# Design review of a minibinder against UPF0102 protein AC812_14165

The target was the UPF0102 protein AC812_14165 from Anaerolineaceae.

Target sequence: MAEECVKTYRQQIGAWGESVAANLISAAGYTLIAQNVRTPYGEIDLIAQQGQTMVFFEVKTRSTDDFGNPEEAVDARKVEHLIGAALYFIQQQPNFVGDWRIDLIAIRGRLGQKDPEIEWFENVTN

Starting binder sequence: SKESARRLLPILFPIGIQNMENFRKSLEKAEKESPEAKEKVLKHYGSLFKALNKEVEKALKKLNQ

The predicted pose of the binder on its target:
Amino acid sequence: MAEECVKTYRQQIGAWGESVAANLISAAGYTLIAQNVRTPYGEIDLIAQQGQTMVFFEVKTRSTDDFGNPEEAVDARKVEHLIGAALYFIQQQPNFVGDWRIDLIAIRGRLGQKDPEIEWFENVTN
Amino acid sequence: SKESARRLLPILFPIGIQNMENFRKSLEKAEKESPEAKEKVLKHYGSLFKALNKEVEKALKKLNQ
Repeated sequence: MAEECVKTYRQQIGAWGESVAANLISAAGYTLIAQNVRTPYGEIDLIAQQGQTMVFFEVKTRSTDDFGNPEEAVDARKVEHLIGAALYFIQQQPNFVGDWRIDLIAIRGRLGQKDPEIEWFENVTN
Repeated sequence: SKESARRLLPILFPIGIQNMENFRKSLEKAEKESPEAKEKVLKHYGSLFKALNKEVEKALKKLNQ
């Protein structure tokens, strides 16, 4: 019998945030391609396609229940590694011809909240 | 910033080298398969090298500021 994994609170809030982002992206008309993709250059949270453009999402989630934690900004090193990861992923898609970009989705709320605060920043590498 | 560009270029150059190796192998295989397979490989890698070159150019521009 396989044992069930017990997720930590940070893992649960992160997964919730990624679910919120995936729903938002789908509702905005994007086609979701993949989630939690590992590459030699880092992990990509969400990948979706809008027409001929492949969009790579970093999802940053802050819990309102996580009292006392400092706010985190997307640092330049993460963006640099995400550029590498995106280019690696594109190479692995032999049918893809088109543009690409990296977006940030920032989510603030409590685990399971139905209408959290969301900010969507397009093309954060530009 | 110049610091970001200095960190990014060591990431981009190995990716470019690997992509050239992968392109060569894919093209050799596609040339044995069909003209359609060859065209697909050329279009894919053309787009990929354009994307990589854009990032390299952006980084070099930042170093020259």

All structures and binding outcomes described here were computed rather than measured.

## H44L and L48Y

It would seem that H44L and L48Y together left predicted affinity far lower than that of the starting design, which remained the lead. Both positions lay on the binder's second helix. H44 had hydrogen-bonded to the target backbone at Q91, Q93 and F96, while binder L48 had rested against target I90 and Q91. The variant could not be placed reliably on the target, so neither replacement could be singled out as the cause.

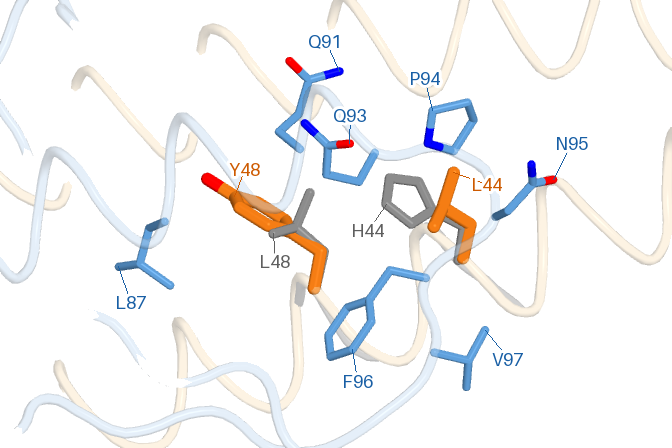
H44L and L48Y laid onto the earlier design's pose, with old side chains in gray, new ones in orange, and target residues including Q91, P94 and F96 in blue. The close-ups each come from a single predicted structure, whose polar contacts are dashed; the description keeps to bonds found in a majority of the models.

## N19A

The N19A variant was built from the starting design and was predicted to be the stronger binder, so it became the current lead. On the binder's first helix, N19 had only grazed target Q91, whereas A19 hydrogen-bonded to it through its backbone. Alanine favors helices, and its small size may have let Q91 approach the main chain. The gain came even though binder N22 lost its packing against Q91, binder Y45 its hydrogen bond to Q91, and binder L48 its contact with target I90.

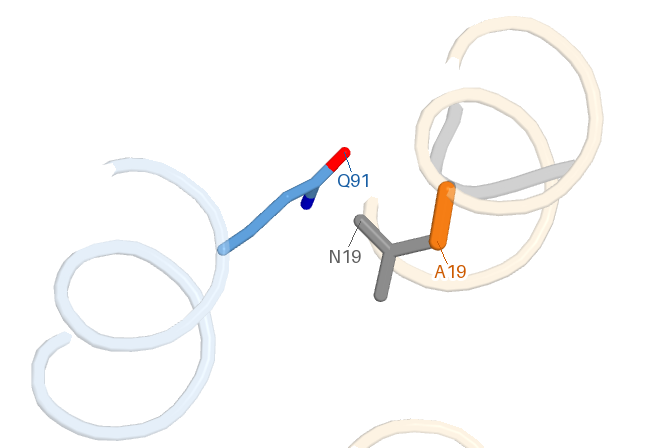
N19A beside target Q91.

## R7E and E55H

If tested, the pair R7E and E55H should come out far behind the current lead, and it was dropped. On the first helix, binder R7 had formed a salt bridge with target E80 while lying near the like charge of target R77. E7 bridged to R77 instead and hydrogen-bonded to target H81, but E80 also lost its hydrogen bond with binder S4 and its packing with binder I11. On the second helix, H55 lay against target I83 and W100, as E55 had. An attractive new charge pair was therefore not enough, although either replacement could have caused the loss.

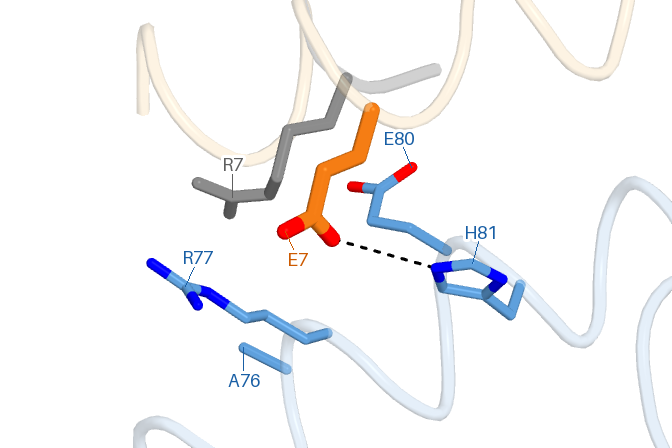
R7E with target A76, R77, E80 and H81.

## S47N

Introduced into this binder, S47N was a setback for predicted binding, and the lead did not change. On the second helix, S47 had touched target V97 and hydrogen-bonded to the backbone of target G98. N47 bonded to the backbone of both loop residues but gave up the packing, and binder K58 lost a hydrogen bond to target N126. The added polar contact apparently did not repay those losses.

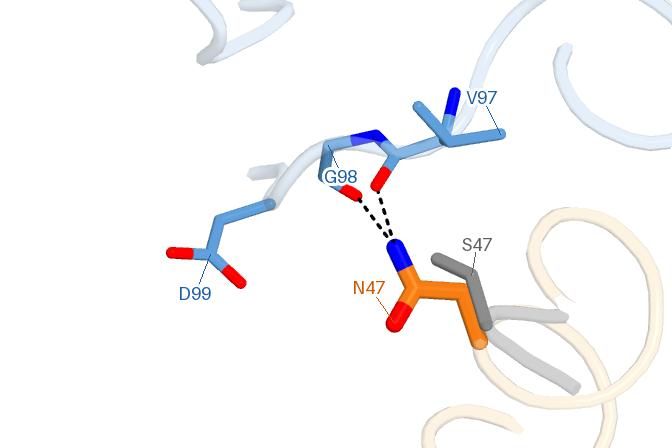
S47N beside target V97, G98 and D99.

## Q18E and H44F

With Q18E and H44F, the binder was expected to hold the target less avidly, and neither was kept. Binder position 18, on the first helix, stayed peripheral, brushing target Q91 before and both Y88 and Q91 afterward. Binder F44 lay against target Q91, Q93 and P94 but could not make histidine's hydrogen bonds to the loop backbone. Binder S47 also lost its hold on target V97 and G98. A poorer fit along this loop was plausible, though the new charge at position 18 may have contributed.

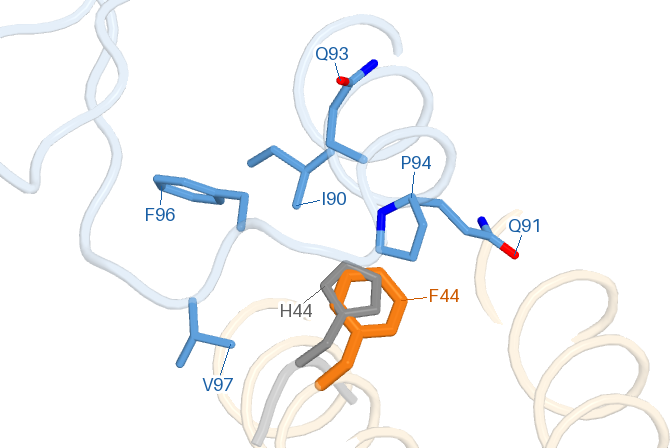
H44F among target residues including Q91, Q93, P94 and F96.

## E55W

E55W appeared to leave computed affinity lower, so the current lead stood. The tryptophan kept the glutamate's contacts with target I83 and W100 and reached target T125, while binder I15 gained contact with target L87. Against that, binder S47 came away from target V97, and binder K58 lost its hydrogen bond to target N126. The large ring may have disturbed its neighbors, or the glutamate's charge may have been useful in itself.

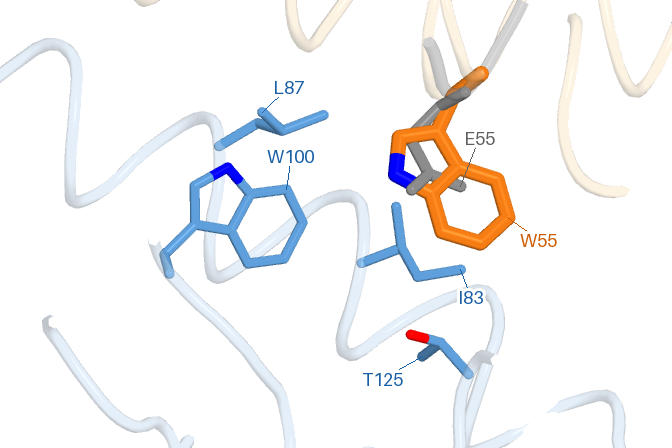
E55W with target I83, L87, W100 and T125.

## S47N and A51L

The variant carrying S47N and A51L was built from the current lead and was modelled as the stronger binder. Both replacements were carried forward alongside N19A. On the second helix, A51 had touched only target W100, whereas L51 spanned target I90 and W100. Binder N47 lay against target V97 and G98 and kept the hydrogen bond to the G98 backbone, while binder H44 lost contact with I90.

Because S47N alone had hurt the same lead, the comparison pointed to A51L, probably because leucine filled a hydrophobic space that alanine left open. A51L was not tried alone, so whether N47 helped in its presence remained unknown.

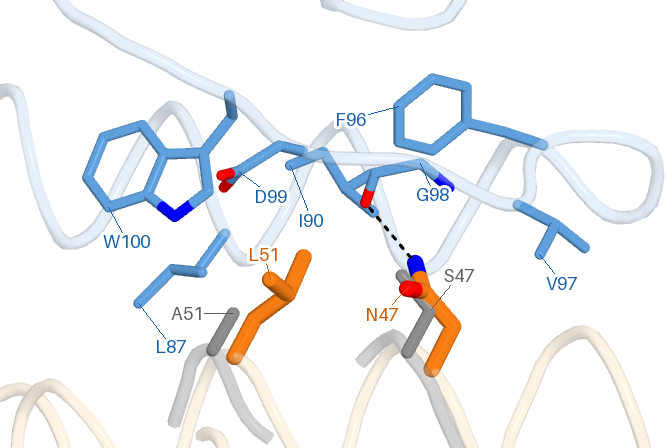
S47N and A51L with target residues including I90, V97, G98 and W100.

## S4R and L48K

In a test, S4R with L48K would be expected to fall far behind the current lead, and the pair was set aside. On the first helix, binder S4 had hydrogen-bonded to target E80, while on the second, L48 had leaned on target Q91. No dependable bound arrangement emerged for the variant. A lysine near the target's hydrophobic L87 and I90 could have been costly, as could a bulky arginine at position 4, but there were no contacts to decide between them.

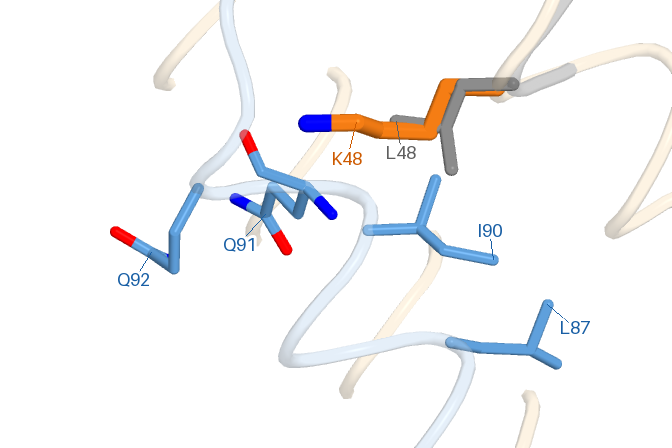
L48K near target L87, I90, Q91 and Q92.

## H44T

Introduced on its own, H44T was a large setback for predicted binding and was not kept. Binder H44 had hydrogen-bonded to the target backbone at Q91, Q93 and F96, where a helix ran into a loop. The shorter threonine reached only target P94, through packing and a backbone hydrogen bond. Binder L52 gained contact with target L87. Threonine may have been a poor substitute for histidine's wider reach, though this did not establish that the original bonds were indispensable.

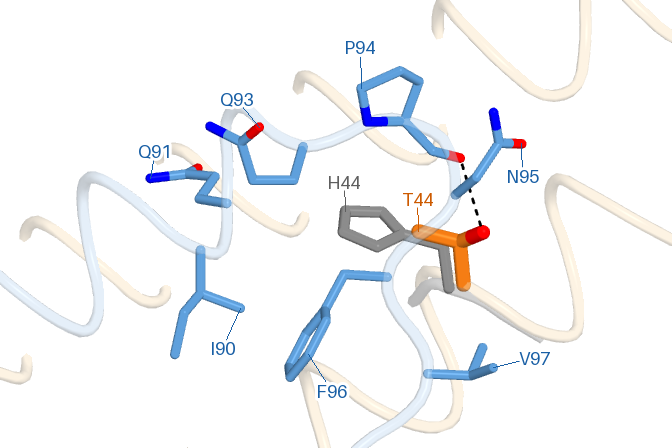
H44T beside target residues including Q91, Q93, P94 and F96.

## L48M

With L48M, the binder was predicted to bind about as before, and leucine was retained. Binder L48 had contacted target Q91, and the flexible methionine extended to target L87 and I90 as well. Binder I15 also picked up L87. The position evidently tolerated another nonpolar side chain of similar size, but the broader contact brought no clear benefit.

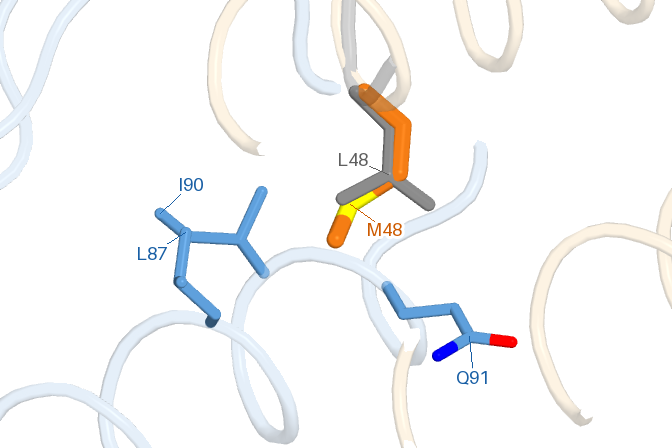
L48M with target L87, I90 and Q91.

## R7A and L48Q

It would seem that R7A and L48Q left modelled affinity lower, and the current lead was unchanged. Binder A7 still touched target E80, but the salt bridge was gone, along with the contact and possible repulsion with target R77. Binder Q48 lay against target I90 and Q91, putting a polar amide beside a hydrophobic side chain. Either the missing salt bridge or the cost of drawing that amide out of water could have explained the result.

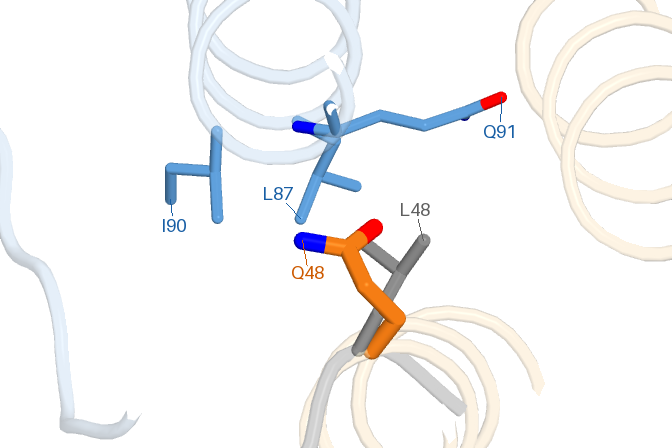
L48Q with target L87, I90 and Q91.

## E55Y and K58Y

Built from the current lead, the E55Y and K58Y variant was by far the weaker binder in the predictions and was discarded. Binder E55 had rested on target I83 and W100, and K58, farther along the second helix, had only skimmed target T125. The variant's position on the target was too uncertain to interpret. Exchanging two charged residues for aromatic rings may have crowded this end of the interface.

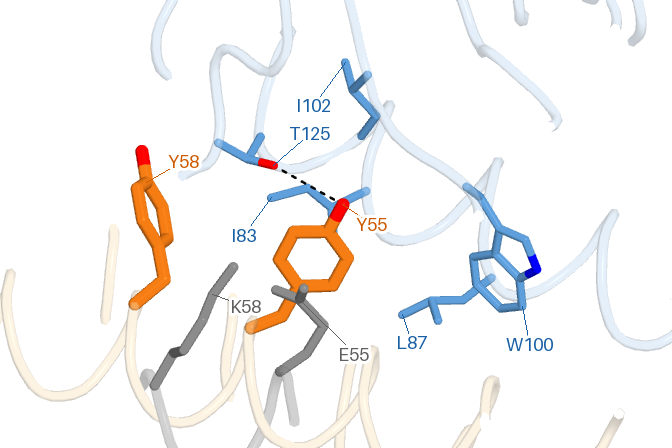
E55Y and K58Y near target residues including I83, W100 and T125.

## R7W and E55M

If tested, R7W with E55M should finish far behind the current lead, so neither was adopted. Binder W7 touched target E80 but could not form arginine's salt bridge, and it no longer met target R77. Binder M55 kept the contacts with target I83 and W100, while binder L51 lost target I90. Both a charge pair and part of the leucine's packing had disappeared, and their costs could not be separated.

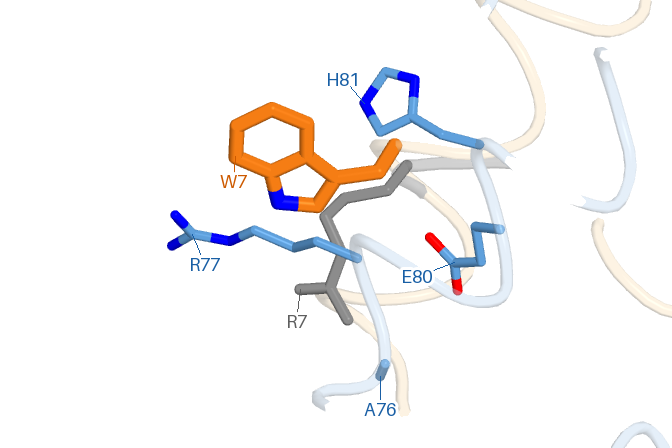
R7W with target A76, R77, E80 and H81.

## I15T and L51F

Introduced together, I15T and L51F were a large setback for computed binding and were dropped. On the first helix, I15 had covered target Y41 and G84, whereas T15 hydrogen-bonded to Y41 and touched target L87. Binder F51 kept target W100 but exchanged I90 for I83 and L87. Despite some new contacts nearby, binder H44 lost its hold on target Q91, and binder N47 its packing with target V97. The ring may have shifted the second helix, or threonine may have weakened a nonpolar patch on the first.

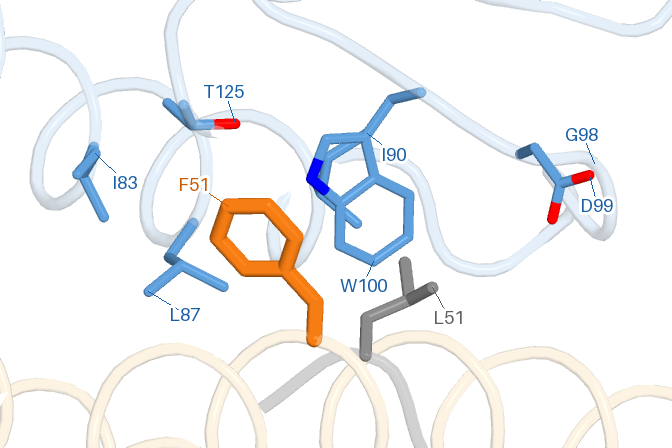
L51F among target residues including I83, L87, I90 and W100.

## L12V and E55L

With L12V and E55L, the binder was expected to bind much less avidly, and the current lead stayed. On the first helix, L12 had made slight contact with target L87, and the shorter V12 made no consistent contact at all. Binder L55 added L87 to the existing contacts with target I83 and W100. Elsewhere, binder L8, N47 and L51 lost their packing against target E80, G98 and I90 respectively, suggesting that both helices had settled differently.

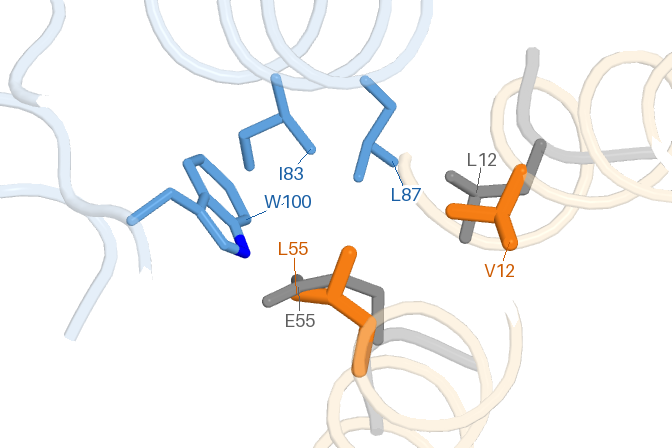
E55L and L12V with target I83, L87 and W100.

## E55L

E55L alone appeared to leave predicted affinity far lower, and it was not carried forward. Leucine again reached target I83, L87 and W100, and binder L8, N47 and L51 lost the same contacts as before. L12V was therefore not needed for a large loss. A more hydrophobic residue at binder position 55 seemed to gain local contact at the expense of the wider fit.

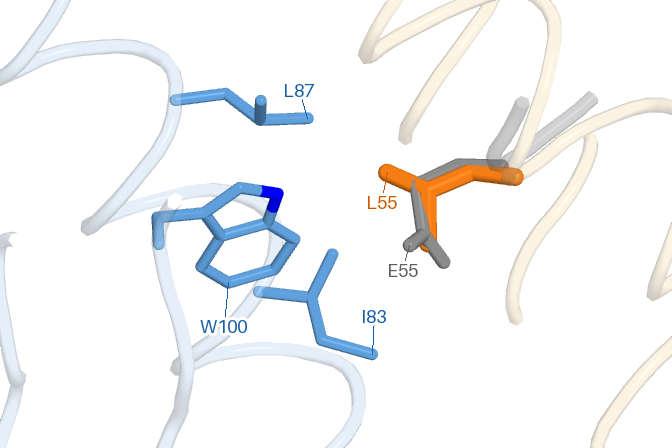
E55L with target I83, L87 and W100.

## H44V

The H44V variant was built from the current lead and was predicted to be neither clearly stronger nor weaker, so histidine stayed. Binder V44 rested against target P94 and N95 without histidine's hydrogen bonds, and binder N22 lost its bond to target Q91. New packing of binder Q18, K43 and L52 against target Q91, V97 and L87 respectively may have compensated. The histidine's bonds were thus dispensable here, and the contacts did not fully explain why valine fared so much better than the similarly shaped threonine.

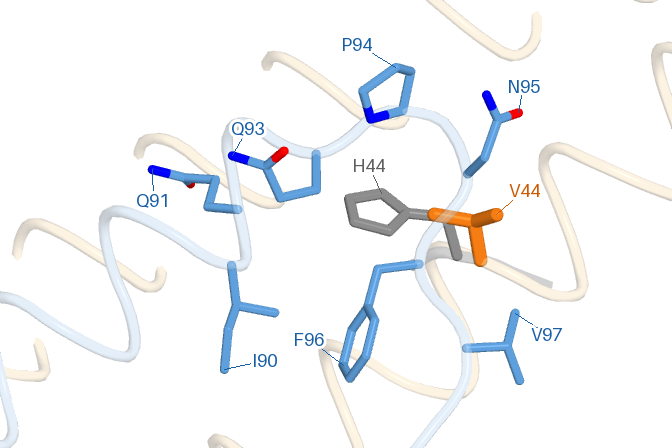
H44V beside target residues including Q91, P94, N95 and V97.

## The design with N19A, S47N and A51L

The best design overall carried N19A, S47N and A51L. It was predicted to bind far better than the starting design, and its interface was modelled with confidence.

Final binder sequence: SKESARRLLPILFPIGIQAMENFRKSLEKAEKESPEAKEKVLKHYGNLFKLLNKEVEKALKKLNQ

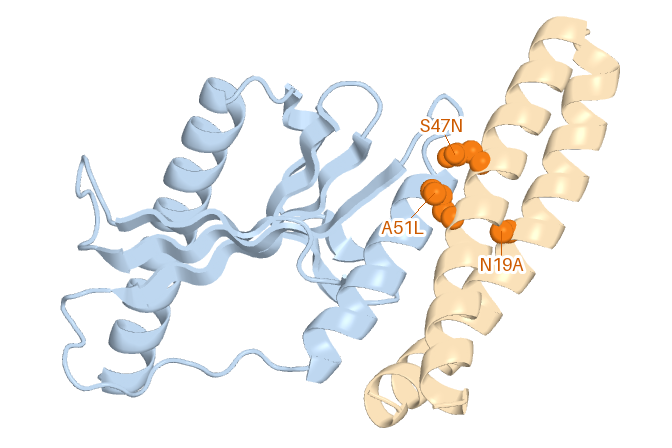
The whole final complex, with the target in pale blue, the binder in pale orange, and the side chains changed by N19A, S47N and A51L as orange spheres.

## What the predictions favored against this target

On the binder's first helix, the predictions favored nonpolar L8, I11 and I15 against the target surface formed by Y41, E80, H81, I83 and G84. Binder S4 and R7 supplied polar partners for target E80. Variants that replaced S4, R7 or I15 all lost ground, although each carried a second replacement. At binder position 19, beside target Q91, a small alanine was preferred to asparagine.

On the second helix, the favored design used leucine at 51 to span target I90 and W100, with N47 against the target's V97 and G98. That asparagine was unfavorable without the leucine, and phenylalanine at 51 did poorly in the one pairing tried. Binder position 48 accepted leucine or methionine, while variants with tyrosine, lysine or glutamine there fell behind, again with other replacements present. Position 44 accepted histidine bonded to the target backbone or valine against the loop, but not threonine.

The predictions also favored keeping glutamate at binder position 55, despite its nonpolar target neighbors I83 and W100 and the absence of a salt bridge. Every variant that replaced it was computed to bind less well, including those with tryptophan or leucine alone. The main thing to avoid was adding hydrophobic contact at one position while loosening the contacts already made along the two helices.